# Reading mutations in a nanobody against an MmcQ/YjbR family protein

The target, an MmcQ/YjbR family DNA-binding protein: MTGDEIRKIAFKIASQLPKSELDYPFGEDIPVFKVLGKVFMLSFDLQGQKVINLKVQPEHGEMLRDVYPSIRVGYHMNKRHWISVYEAEQIDANFIQDLVETSYELVSKTLTKAQKQILAIHQHT

The starting nanobody: QVQLVESGGALVQPGGSLRLSCAASGFTIRDYRFRWYRQAPGKEREWVAGIHVSIGTISYEDSVEGRFTISRDDARNTVYLQMNSLKPEDTAVYYCAAANRLYTSHILAYWGQGTQVTVSS

Backbone model:
């Protein structure tokens, strides 16, 4: 899966999450997805490919980096809590969906009780 | 002890319907995401459908969308796959997998033993 394909899938998934908003706080070249003001994904170009940054649990991030050469410590982010996802053939759409949803969940846990109540209303099916 | 048990696999005629069950024990399904996979003889295992129980997101592989429905029953701690308009190409062993909602399901998933679905006249 190319960096462009990964970005396309990740953006589709992120845009469908409850209260997800796309913003450009660092300029047009760095799309940032937020949930109620908190960043859960951003994307940028590095060395000619599209890369995404996502939040992870530290132990899970270590395991991902050990298994997947295309997963590295978060570029310009806290290296324990963030990863960067580069292009790779062994990454598929379901894997990207899991990573994006996990980042959204971890960031949503840092929201205030009132903000979490807003999300609970929108997460009903 | 954590366990997933699939059931509901059967022999069915083309156009028929089945409901597969994935009963979970040792954890509550609200803390997990679930995926159904299938593996036909001589083929690689393929993803079919997924549900993130907490967020409520649902997704399907293109060939089953509109025919299959993933759902959950929190009281029975069970995830379902309702399969309608079954075709011979749906013949496979169906597996359910669950991962904690904070982990990627490919790496830290629990798996059931599978249930056989056969679609044949």
């Amino acid at each position: 899966m190319t960096g462009d394909e990964i970005r396309k899938i990740a953006f589709k998934i992120a845009s469908q999450l409850p209260k997800s908003e796309l913003d450009y706080p660092f300029g047009e070249d760095i799309p940032v997805f937020k949930v109620l003001g908190k960043v859960f994904m951003l994307s940028f170009d590095l060395q000619g490919q599209k890369v995404i940054n996502l939040k992870v649990q530290p132990e899970h991030g270590e395991m991902l980096r050990d298994v997947y050469p295309s997963i590295r410590v978060g570029y310009h982010m806290n290296k324990r809590h963030w990863i960067s996802v580069y292009e790779a053939e062994q990454i598929d759409a379901n894997f990207i969906q899991d990573l994006v949803e996990t980042s959204y969940e971890l960031v949503s846990k840092t929201l205030t009780k009132a903000q979490k109540q807003i999300l609970a209303i929108h997460q009903h099916t | 002890q954590v366990q997933l048990v699939e059931s509901g696999g059967a022999l069915v005629q083309p156009g028929g319907s089945l409901r597969l069950s994935c009963a979970a024990s040792g954890f509550t399904i609200r803390d997990y995401r679930f995926r159904w996979y299938r593996q036909a003889p001589g083929k690689e295992r393929e993803w079919v459908a997924g549900i993130h129980v907490s967020i409520g997101t649902i997704s399907y592989e293109d060939s089953v969308e509109g025919r299959f429905t993933i759902s959950r029953d929190d009281a029975r701690n069970t995830v379902y796959l309702q399969m309608n308009s079954l075709k011979p190409e749906d013949t496979a062993v169906y597996y359910c997998a669950a991962a904690n909602r904070l982990y990627t399901s490919h790496i830290l998933a629990y798996w059931g033993q599978g249930t056989q679905v056969t679609v044949s006249s």

The site is mostly helical. It includes the target's acidic D98, E101 and E105, polar N94 and H60, and hydrophobic M63, L64 and L106. Numbering runs sequentially along each chain, without an antibody scheme. All structures and binding outcomes here are computed, not measured.

## R35W/I107T

What happens with tryptophan at 35 in CDR1 and threonine at 107 in CDR3? Predicted binding is weaker, and the starting design stays.

Binder R35 forms a salt bridge with target D98 and touches N94, while binder I107 rests against target M63 and L64. The mutant cannot be placed reliably. Losing either the charge pair or the hydrophobic contact could be responsible.

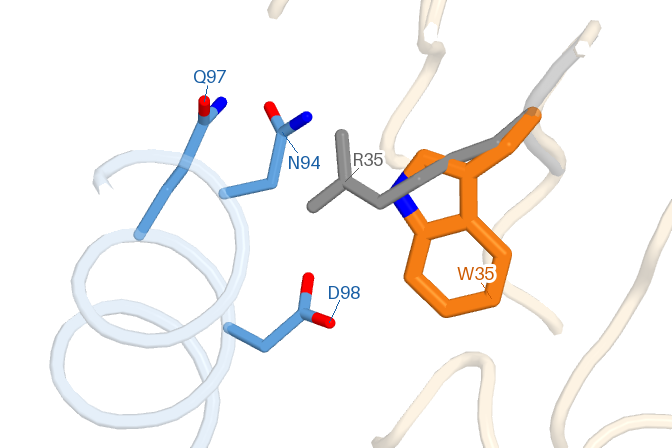
R35W laid onto the earlier design's pose near target N94, Q97 and D98, with the old side chain gray, the new one orange and target residues blue. Here and below, any dashes link polar atoms that lie close in one sampled model; a bond that most other predictions lack is treated as absent in the text.

## Y103T/S105Y

How does CDR3 respond to losing a tyrosine at 103 and gaining one at 105? This mutant comes out far behind in the prediction.

Binder Y103 hydrogen-bonds to target Q57 and leans on H60, and the backbone of binder S105 bonds to target D98. No dependable arrangement emerges for the mutant. Threonine may be too short, or the new tyrosine too bulky.

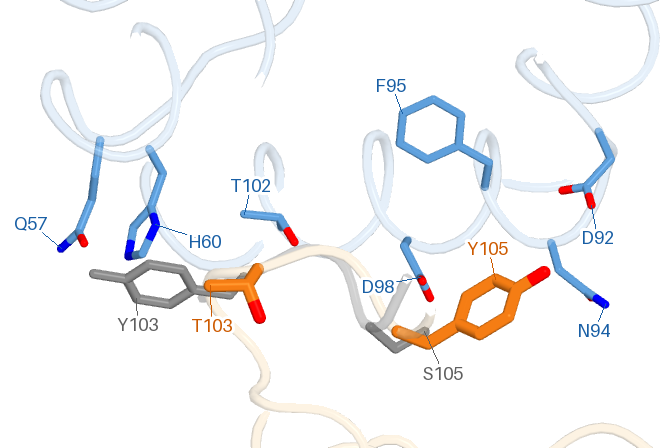
Y103T/S105Y near target Q57, H60 and D98.

## I55N

What if isoleucine 55 in CDR2 becomes asparagine? The mutation is expected to reduce affinity sharply.

Binder I55 lies against target L17, P18, E101, Y104 and E105, whereas the mutant's placement is uncertain. Asparagine is similar in size but polar, which suggests that this position needs a hydrophobic side chain. Even glutamates offer carbon stems for such a group to cover.

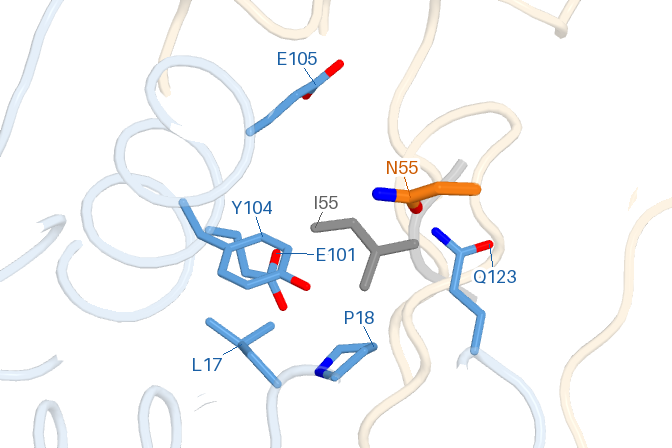
I55N among target L17, P18, E101, Y104 and E105.

## T57V/I58T

How do valine at 57 and threonine at 58 fare in CDR2? They come out behind in the prediction.

Binder T57 hydrogen-bonds to target E101, while binder I58 has no consistent partner on the target. Valine lacks the hydroxyl for that bond, and threonine at 58 might unsettle the nanobody itself. Without a trustworthy model of this complex, the cause stays open.

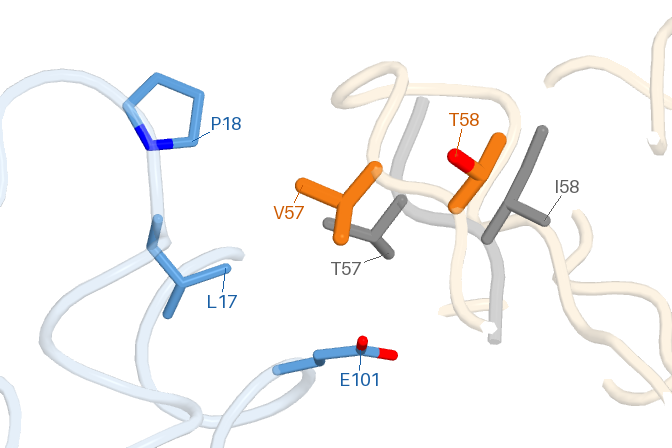
T57V/I58T near target L17, P18 and E101.

## H52N

What does asparagine do in place of histidine 52 in CDR2? Predicted binding is much stronger, making this the best design so far.

Binder H52 simply rests against target E101 and E105, whereas N52 hydrogen-bonds to both. Binder S54 also gains a bond to E105, and binder I107 reaches target H60, although binder I55 leaves target L17 and P18. The smaller amide probably lets the loop align its hydrogen-bond donors with the glutamates.

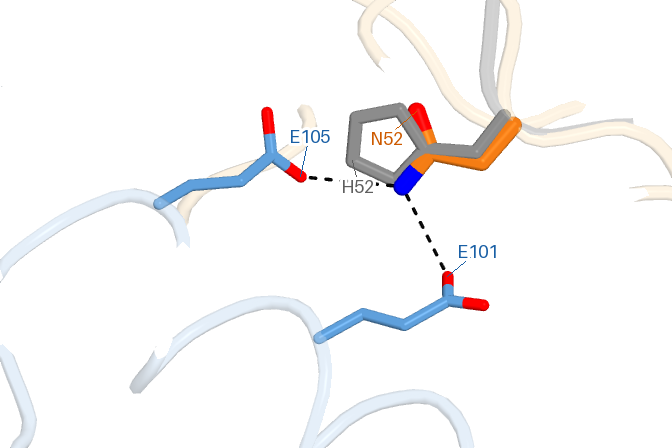
H52N beside target E101 and E105.

## G56Y/L102F

What follows from aromatic rings at 56 in CDR2 and 102 in CDR3? The pair is expected to reduce affinity relative to the H52N design.

Binder G56 has no stable target contact, and Y56 only grazes target Q123. Binder L102 touches target Q57 and L106, while F102 keeps L106 and trades Q57 for E105 and K109. These contacts do not explain the decline, though the loop may miss glycine's flexibility.

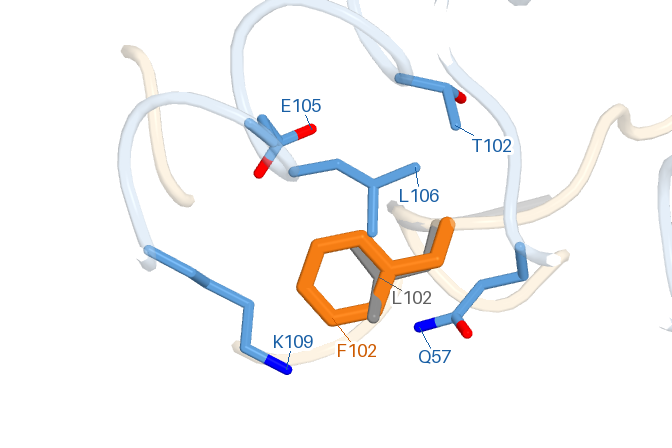
L102F near target Q57, E105, L106 and K109.

## H106F

Does it matter whether the ring at 106 in CDR3 is histidine or phenylalanine? With phenylalanine, predicted binding is weaker.

Binder H106 hydrogen-bonds to target D92 and sits against N94 and F95, but F106 lies on D98 instead. Binder T104 shifts its packing from target H60 and F95 to T102, and binder R35 loses its packing with target N94. The larger, nonpolar ring seems to displace the loop, at a cost that new contacts from binder L102 to target E105 and K109 do not repay.

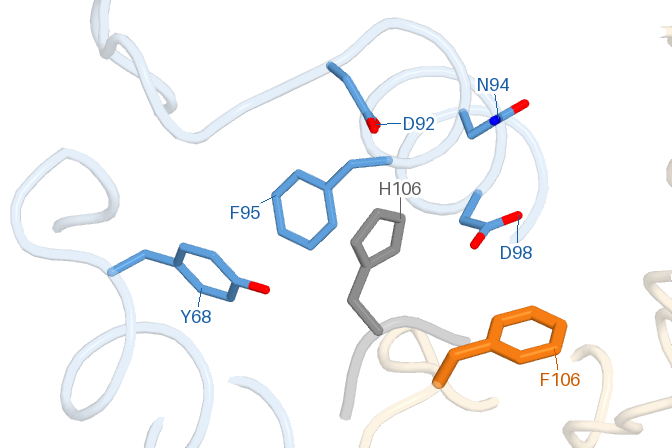
H106F near target D92, N94, F95 and D98.

## N52H/L102F

What if histidine returns to 52 in CDR2, alongside phenylalanine at 102 in CDR3? The prediction puts this mutant behind the best design so far.

Binder H52 keeps a hydrogen bond to target E105 but loses the one to E101, while binder I55 regains target L17 and P18. Binder F102 again exchanges target Q57 for E105 and K109. The earlier H52N result makes histidine the likelier cause, though this pair cannot settle it.

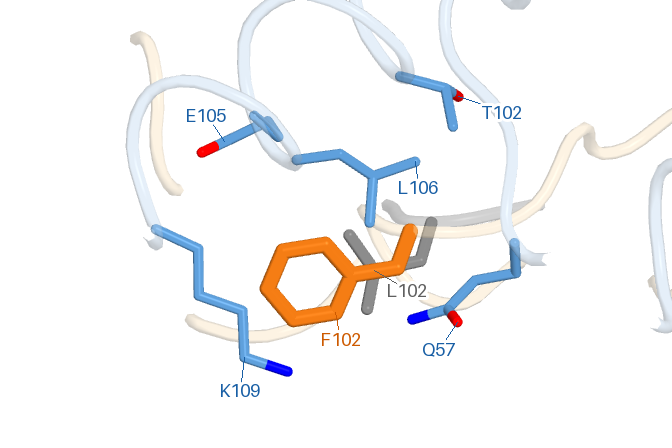
L102F with target Q57, E105, L106 and K109 around it.

## I55V/L102F

How does valine at 55 in CDR2 combine with phenylalanine at 102 in CDR3? Predicted binding is far weaker.

Beforehand, binder I55 contacts target E101, Y104, E105 and Q123, and binder L102 meets target Q57 and L106. The mutant has no convincing docked position. Other F102 mutants do have one, so suspicion falls on valine, which is hydrophobic but perhaps too short.

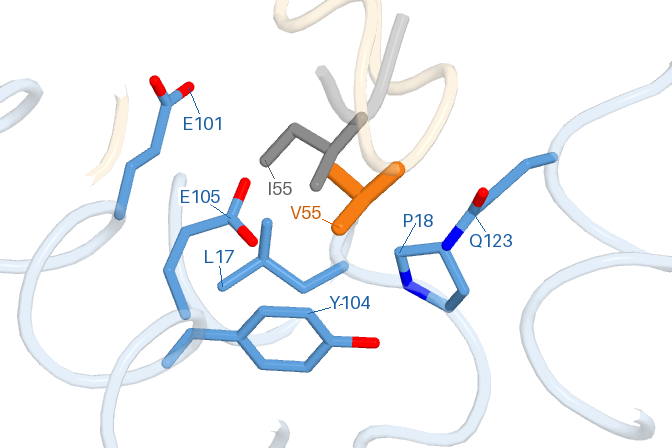
I55V near target E101, Y104, E105 and Q123.

## S54Y/H106F

What comes of tyrosine at 54 in CDR2 with phenylalanine at 106 in CDR3? Together they are expected to reduce affinity greatly.

Binder S54 hydrogen-bonds to target E105, whereas Y54 merely brushes E105, Q123 and H124. Binder F106 again leaves target D92, N94 and F95 for D98, and binder S105 loses a bond to D98. Since H106F alone costs less, replacing the small serine probably adds its own penalty.

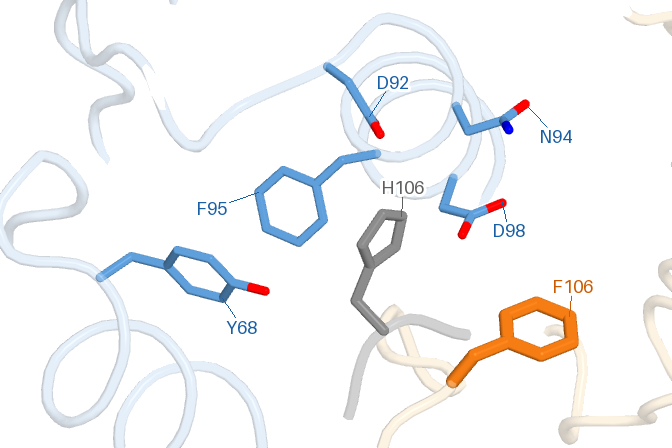
H106F beside target D92, N94, F95 and D98.

## I55L/T57V

Where do leucine at 55 and valine at 57 leave CDR2? Predicted binding is about the same, and the H52N design is retained.

Binder L55 preserves isoleucine's contacts with target E101, Y104 and E105, though not Q123. Binder V57 gives up the hydrogen bond to target E101 and only skims the surface. Leucine appears to supply enough hydrophobic bulk, and the threonine bond is either dispensable here or compensated.

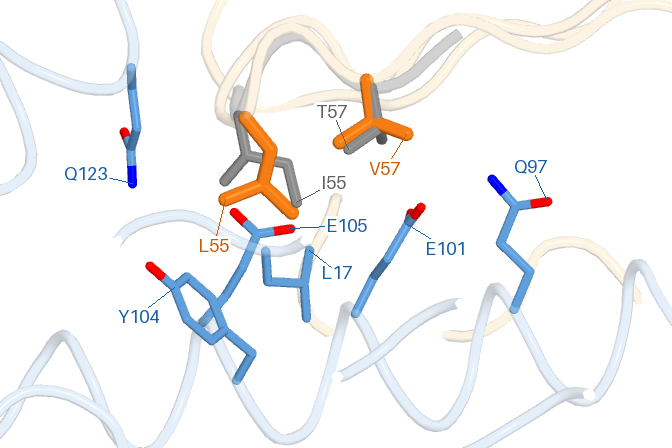
I55L/T57V near target E101, Y104, E105 and Q123.

## R101Y/Y103H

What is the effect of tyrosine at 101 and histidine at 103 in CDR3? The mutant falls far behind in the prediction.

Binder Y101 keeps the backbone bond to target T102 but loses arginine's salt bridge with E105. Binder H103 loses tyrosine's hydrogen bond to target Q57 and hardly reaches H60. Binder S54 also releases E105, although binder R33 gains a salt bridge there. Both mutations remove polar interactions, so either could carry the cost.

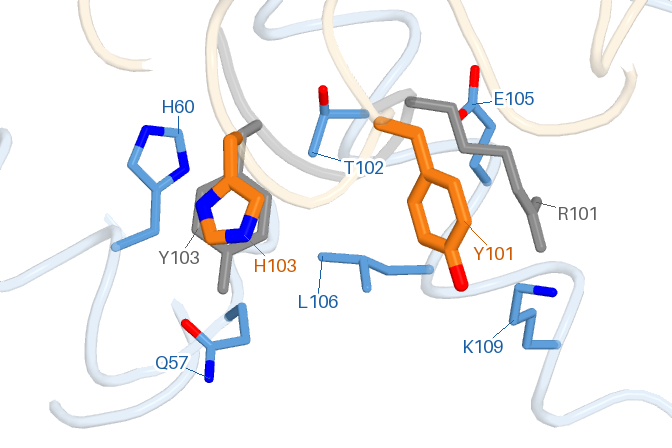
R101Y/Y103H near target Q57, H60, T102 and E105.

## R33K/S105I

What about lysine at 33 in CDR1 and isoleucine at 105 in CDR3? The pair is expected to enhance affinity, and both join H52N in the best design so far.

Like arginine, binder K33 forms a salt bridge with target D98 and a hydrogen bond to T102. Binder I105 keeps the backbone bond to D98 and replaces serine's side-chain bond with close packing. Nearby, binder R35 now bonds to the side chain of target N94 instead of its backbone. A snugger fit around D98 is plausible, but neither mutation can be credited alone.

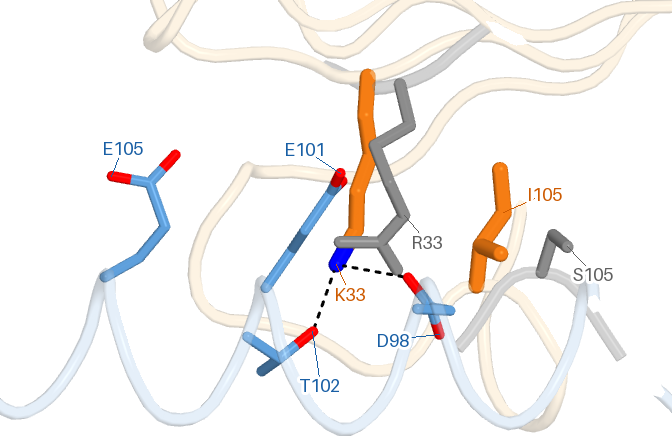
R33K/S105I near target D98, E101 and T102.

## N52H/L102F with K33 and I105 in place

How do histidine 52 in CDR2 and phenylalanine 102 in CDR3 behave in this background? They come out level in the prediction and are not kept.

Here binder N52 hydrogen-bonds only to target E105, a bond that H52 preserves. Binder L102 already touches target E105, L106 and K109, just as F102 does. With no bond from 52 to target E101 at stake, the same pair may simply have less to lose.

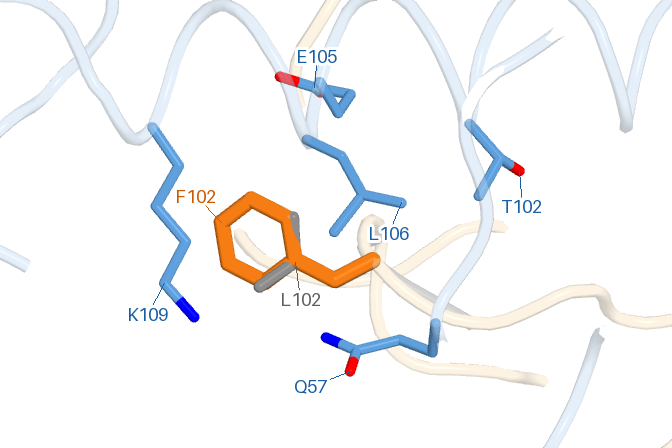
L102F alongside target E105, L106 and K109.

## H106A

What happens when histidine 106 in CDR3 becomes alanine? Predicted binding is essentially unchanged, and histidine stays.

In this background, binder H106 rests on target N94, F95 and D98. Alanine retains only F95, while binder T104 gains contact with target L99. The ring appears optional here, suggesting that phenylalanine's earlier penalty reflects poor fit, although the backgrounds differ.

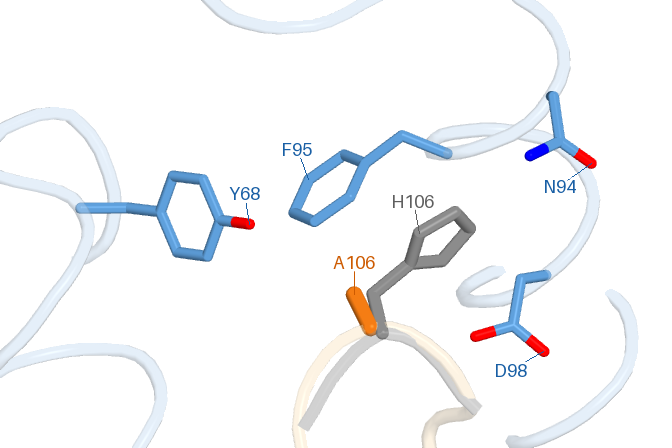
H106A near target N94, F95 and D98.

## L102F/L108F

How does CDR3 take phenylalanine at both 102 and 108? This mutant comes out ahead in the prediction, and both mutations are kept.

Binder F102 covers the same target residues as leucine: E105, L106 and K109. Binder L108 lies against target H60 and M63, whereas F108 makes only glancing contact with H60. The contacts do not account for the gain, and neither mutation is tested alone.

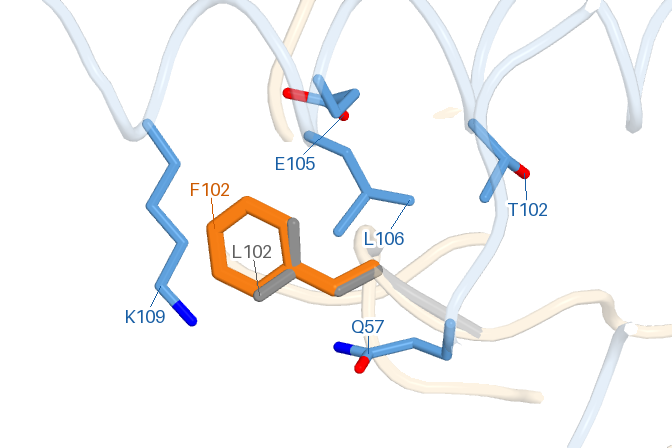
L102F next to target E105, L106 and K109.

## The resulting design and what the target wants

The best design overall carries R33K/H52N/L102F/S105I/L108F, and its predicted binding is much stronger than that of the start.

Its sequence: QVQLVESGGALVQPGGSLRLSCAASGFTIRDYKFRWYRQAPGKEREWVAGINVSIGTISYEDSVEGRFTISRDDARNTVYLQMNSLKPEDTAVYYCAAANRFYTIHIFAYWGQGTQVTVSS

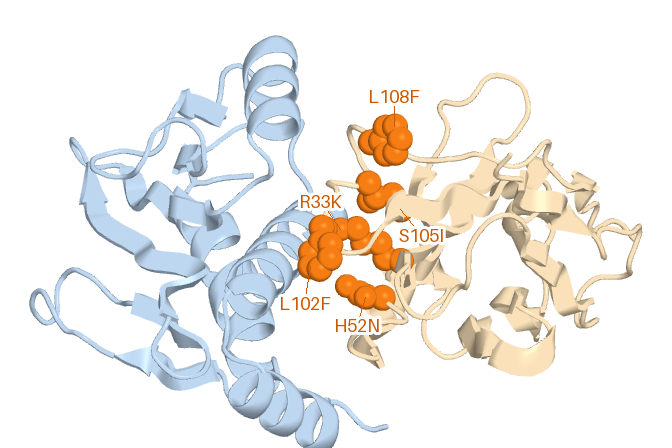
The whole final complex, with the target pale blue, the binder pale orange and side chains that differ from the start as orange spheres.

The predictions favor positive charges and compact hydrogen-bond donors facing the target's acidic residues. Binder K33 and R35 pair with target D98, and binder R101 with target E105. Binder N52 and S54 also bond to E105, with asparagine at 52 providing the only gain traced to a single mutation.

Around these polar contacts, the predictions favor hydrophobic bulk: isoleucine or leucine at binder 55 against target Y104, tyrosine at binder 103 against target Q57 and H60, and isoleucine at binder 107 against target M63 and L64. Support for 103 and 107 comes from paired mutations, as does that for binder K33 with I105 and F102 with F108.

The changes to avoid, by these predictions, are asparagine or probably valine at binder 55, phenylalanine at 106, a bulky ring at 54, and combinations that remove the positive charge at 35 or 101.